User: A loop phenylalanine stands out at this site on hydrophobin, the target of an antibody Fv. How does the antibody meet it?

Target: MMLKAQLAVLLPMISSAIAICPGFNFGVGNVIPLGNGVNRWNVYNSNCDVVDGLTTNQNPCTSGTFGCTPPPILFNRYTNSFTGLIYNCRPDPNSGRCGNDVISVCCRNDGN

Starting design: VH: QVQLVQSGAEVKKPGASVKVSCKASGYTFTSHAMNWVRQAPGQGLEWMGWIVPGDGKTNYAQKVQGRVTMTADTSTSTAYMDLRSLRSDDTAVYYCARLTLDGGYPLMDVWGQGTTVTVSS VL: DIVMTQTPLSLSVTPGQPASISCKSSQSLLYFGNVNRLYWYLQKPGQPPQLLIYKASTRFSGVPDRFSGSGSGTDFTLKISRVEAEDVGIYYCMQALQMPPTFGQGTKVEIK

Advisor: That residue, F82, lies against H:P106 and L:R37. H: and L: mark the heavy and light chains, unprefixed residues are the target's, and numbering is sequential along each chain. The heavy chain also covers T83 and G84, while CDR-L1 meets R40 and the stretch from V50 to G53. All structures and binding outcomes here come from computed models of the complex, not from measurements.

User: What about A to M at position L:96 and M to P at L:99? The alanine grazes F82, and the methionine has no stable contact.

Advisor: The pair is predicted to be harmless but brings no gain, so the parent sequence, the best so far, stays. L:M96 still only grazes F82, and L:P99 finds no partner.

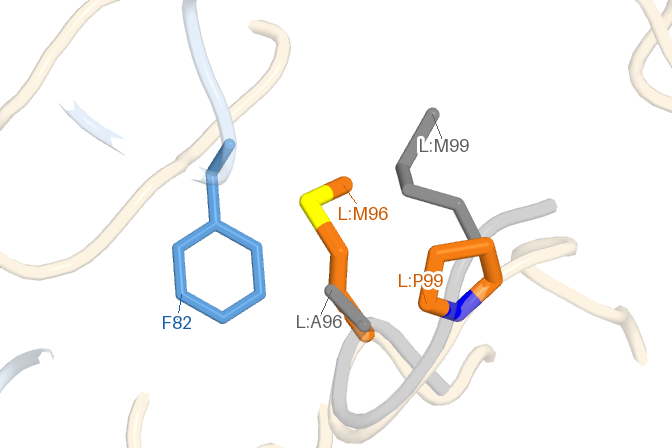
A to M at L:96 and M to P at L:99, with old side chains gray, new ones orange and target F82 blue. Only one of the repeated predictions is pictured each time, with dashes for its possible hydrogen bonds; some don't hold up in repeat predictions, and the text doesn't count them.

User: And T to S at position H:30, which brushes L85?

Advisor: This is expected to hurt badly. The variant has no reliably modelled pose, and such a faint contact does not explain the cost of losing one methyl group.

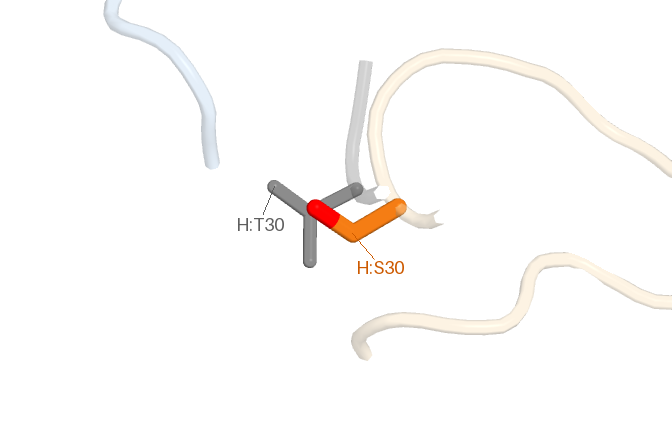
T to S at H:30, with no target residue near enough to draw.

User: H:V52 rests on G84. What does V to Y do there?

Advisor: It is predicted to be very harmful, leaving the antibody's placement uncertain. Glycine lets a partner approach its backbone closely, so a space that suits valine may be too tight for tyrosine.

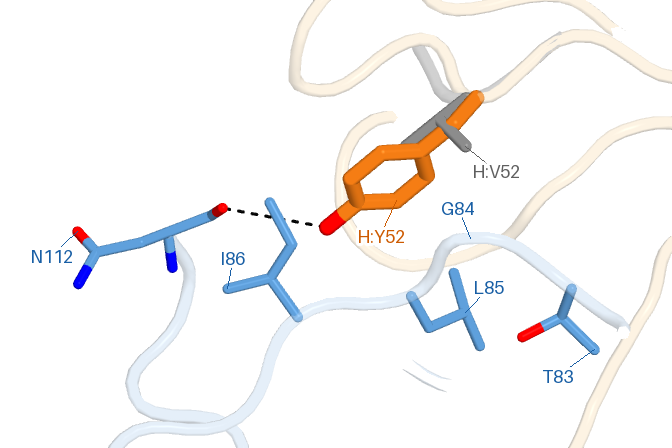
V to Y at H:52, beside target T83, G84, L85 and I86.

User: Consider S to M at position H:31, Y to T at L:31 and R to Y at L:37. The serine skims L85. The tyrosine covers V50, V51 and D52 and hydrogen-bonds to the G53 backbone, while the arginine bonds to the V51 backbone and leans on F82.

Advisor: Together they are expected to hurt greatly, and no convincing complex emerges. Losing two backbone hydrogen bonds is a plausible cause, though no substitution is isolated.

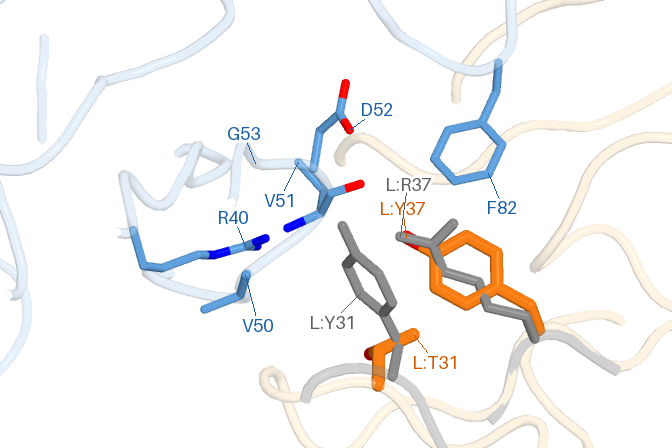
Y to T at L:31 and R to Y at L:37, overlaid on the earlier pose near target V50 to G53 and F82.

User: What of W to H at position H:50, Y to I at L:31 and F to W at L:32? The originals contact G84, the V50 to G53 stretch, and R40 and V50, respectively.

Advisor: This variant is predicted to be very harmful, with no dependable pose. Reshaping three aromatic contacts at once probably spoils the fit, but the blame cannot be divided.

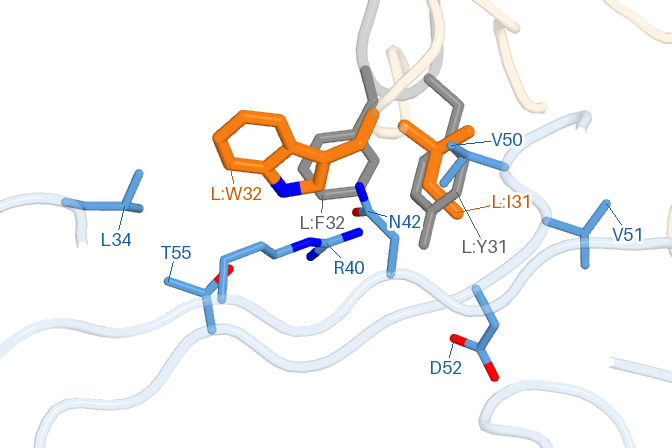
Y to I at L:31 and F to W at L:32, near target R40, V50, V51 and D52.

User: How about S to D at position H:31 with N to S at L:34? The first lightly touches L85, the second D49 and V50.

Advisor: The pair is expected to hurt. The modelled arrangement is uncertain, and those light contacts do not reveal which substitution is responsible.

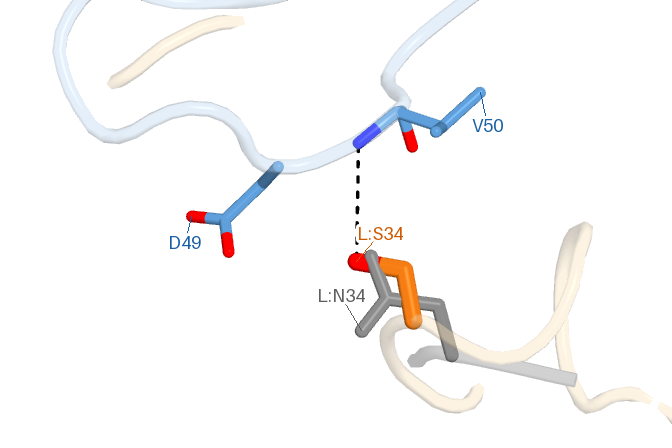
N to S at L:34, beside target D49 and V50.

User: What happens with F to Y at position L:32, whose ring lies against R40 and V50?

Advisor: It is predicted to be helpful and enters the parent sequence. L:Y32 keeps both packing contacts and adds hydrogen bonds to R40 and T55. The added hydroxyl apparently reaches polar partners without displacing the ring.

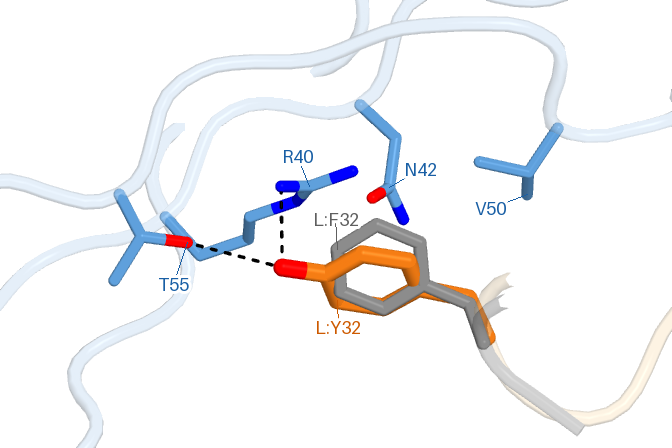
F to Y at L:32, among target R40, N42, V50 and T55.

User: Suppose that tyrosine, bonded to R40 and T55, changes Y to D at position L:32, alongside G to A at H:104, which brushes F26 and V51.

Advisor: That is expected to hurt severely, and no trustworthy pose results. Aspartate could in principle pair with R40, but it lacks the ring's reach and packing surface. Alanine might also crowd or constrain CDR-H3.

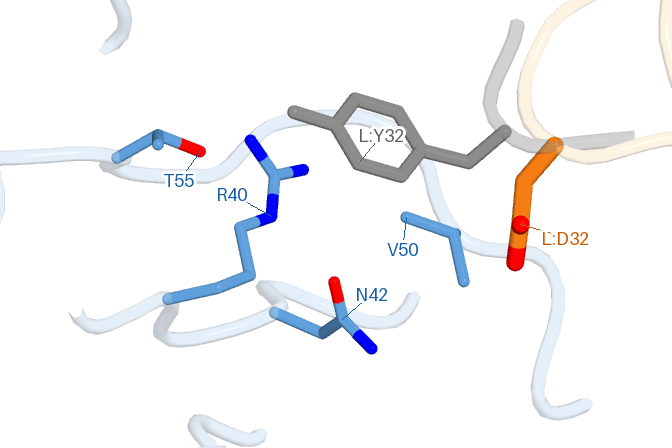
Y to D at L:32, overlaid on the earlier pose near target R40, N42, V50 and T55.

User: H:Y105 lies against D49 and V51 and hydrogen-bonds to D49. What about Y to F there?

Advisor: The substitution is predicted to be harmful. Phenylalanine preserves the packing but cannot make the bond, which suggests the hydroxyl contributes in this parent sequence.

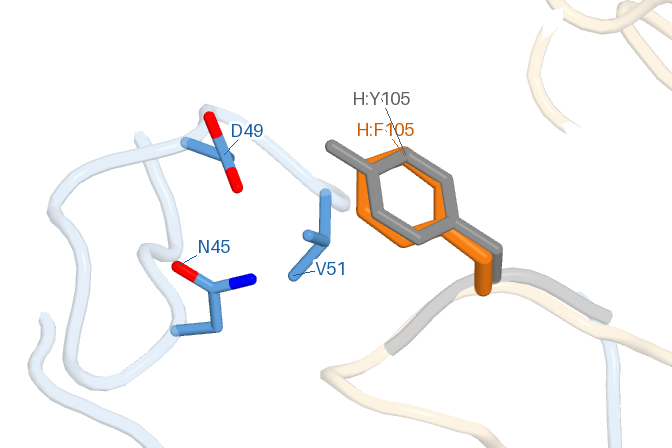
Y to F at H:105, with target N45, D49 and V51.

User: Take A to S at position H:33 and L to E at H:101. At this stage both rest on T83, and the leucine also meets F26 and N80.

Advisor: These are expected to help, and both carry forward. H:S33 hydrogen-bonds to the T83 backbone, while H:E101 only skims N25, F26 and Y87, and H:Y105 loses its packing against D49. The new bond may outweigh the lost packing, though neither substitution appears alone.

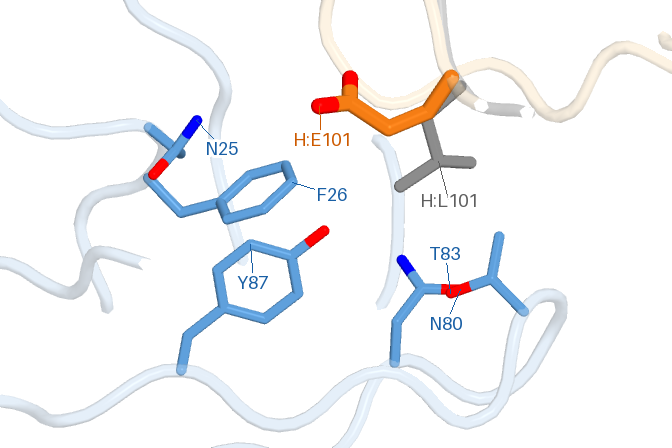
L to E at H:101, near target N25, F26, N80, T83 and Y87.

User: What about G to T at position H:103, Y to L at H:105 and N to M at L:34? The glycine backbone bonds to N45, the tyrosine bonds to D49 and covers V51, and the asparagine grazes D49 and V50.

Advisor: The combination is predicted to be harmful. The N45 bond and V51 packing survive, L:M34 settles against V50, and L:V35 meets D49. However, the D49 hydrogen bond disappears and L:Y32 comes off V50, losses the added packing probably cannot repay.

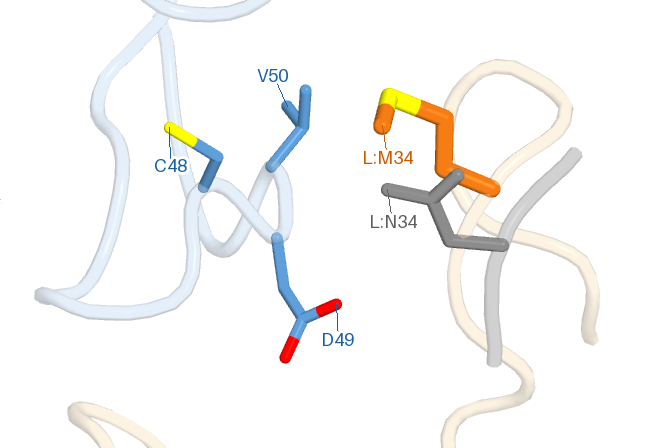
N to M at L:34, beside target C48, D49 and V50.

User: And H to D at position H:32, which just reaches L85?

Advisor: This is expected to help and joins the parent sequence. The aspartate also only grazes L85, so its own contacts do not explain the gain. Elsewhere, H:P106 gains T83, and L:A96 and L:M99 close against F82 as L:R37 leaves it. The benefit may come from that resettling.

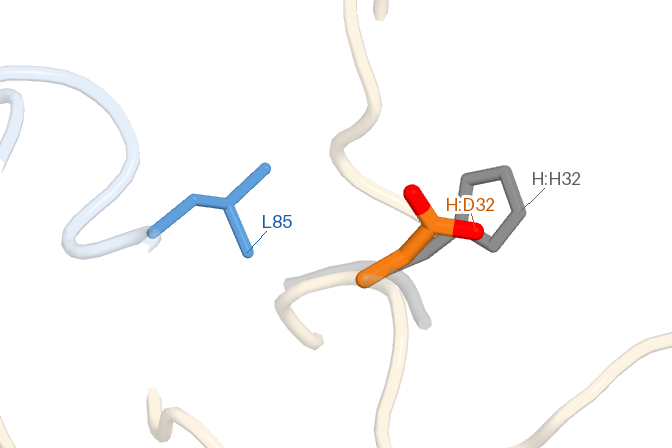
H to D at H:32, next to target L85.

User: H:D102 has no lasting target contact. What does D to I do there?

Advisor: It is predicted to be harmless, without improvement, and is not kept. Isoleucine finds no partner either, which may explain the indifference, although H:P106 loses its T83 packing.

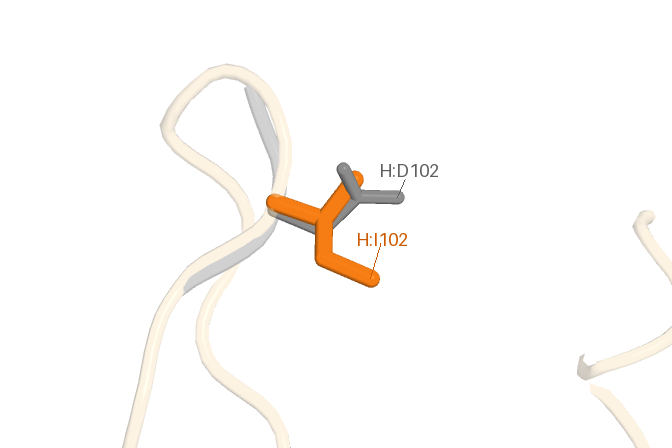
D to I at H:102, with no target residue within drawing distance.

User: What about V to S at position L:35, which also lacks a steady partner?

Advisor: It is expected neither to help nor to hurt, so the parent sequence stands. The serine makes no stable contact, and a hydrogen bond appears between H:E101 and Y87 without evident benefit.

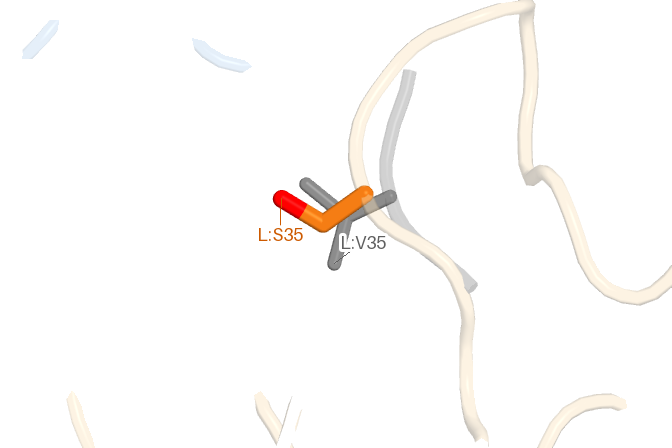
V to S at L:35, with no target residue close enough to show.

User: Suppose V to S at position L:35 comes with N to S at L:34 and M to L at L:99. The valine is unengaged, the asparagine brushes D49 and V50, and the methionine now rests on F82.

Advisor: This variant is predicted to be helpful, and all three are kept. L:S34 bonds to the V50 backbone, L:L99 holds the F82 contact, L:S35 stays free, and H:E101 bonds to Y87. Since L:S35 alone changes little, the backbone bond or leucine's fit may matter more. Yet L:S34 also occurs in the unfavorable variant with H:D31, so its value may depend on context.

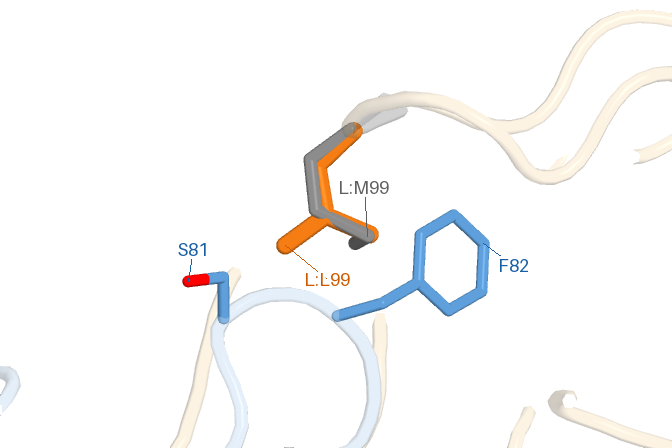
M to L at L:99, beside target S81 and F82.

User: How about K to Y at position H:57 with Y to I at L:31? The lysine skims T79, while the tyrosine covers V50 to D52 and bonds to R40 and the G53 backbone.

Advisor: The pair is expected to hurt. H:Y57 gains packing against I86, but L:I31 makes only glancing contacts and neither hydrogen bond. The bonds from H:E101 to Y87 and L:S34 to V50 also vanish. Losing L:Y31 is the likelier cause, though it is never replaced alone.

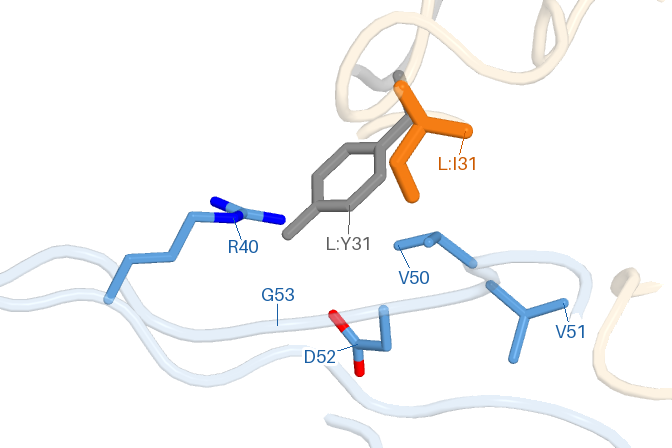
Y to I at L:31, near target R40 and V50 to G53.

User: Which design is best overall?

Advisor: It is the parent sequence carrying H:D32, H:S33, H:E101, L:Y32, L:S34, L:S35 and L:L99. It has a confidently modelled interface and is predicted to bind far better than the start.

Final design: VH: QVQLVQSGAEVKKPGASVKVSCKASGYTFTSDSMNWVRQAPGQGLEWMGWIVPGDGKTNYAQKVQGRVTMTADTSTSTAYMDLRSLRSDDTAVYYCARLTEDGGYPLMDVWGQGTTVTVSS VL: DIVMTQTPLSLSVTPGQPASISCKSSQSLLYYGSSNRLYWYLQKPGQPPQLLIYKASTRFSGVPDRFSGSGSGTDFTLKISRVEAEDVGIYYCMQALQLPPTFGQGTKVEIK

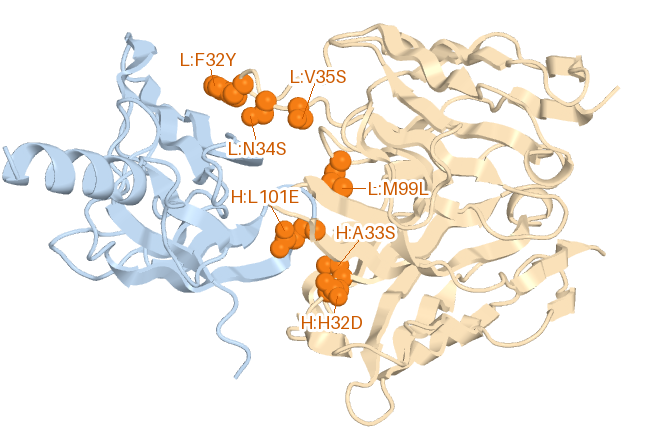
The whole final complex, with the target pale blue, the binder pale orange and side chains that differ from the start as orange spheres.

User: What does this target want from a binder?

Advisor: The predictions favor nonpolar packing around F82, T83 and G84, supplied by H:W50, H:V52, H:L99, H:P106, L:A96, L:L99 and L:P101. Along R40 and V50 to T55, they favor tyrosines at L:31 and L:32, which pack and hydrogen-bond at once. Tyrosine is also preferred at H:105, over V51, although its D49 bond is not evident in the final model.

Polar side chains at H:S33, L:S34 and L:R37 engage the target's backbone, and the H:G103 backbone bonds to N45. Aspartate is favored at H:32, perhaps indirectly.

The predictions argue against a bulky ring at H:52, serine at H:30, and variants that strip the interface tyrosines of their rings or hydroxyls, even in exchange for extra packing elsewhere.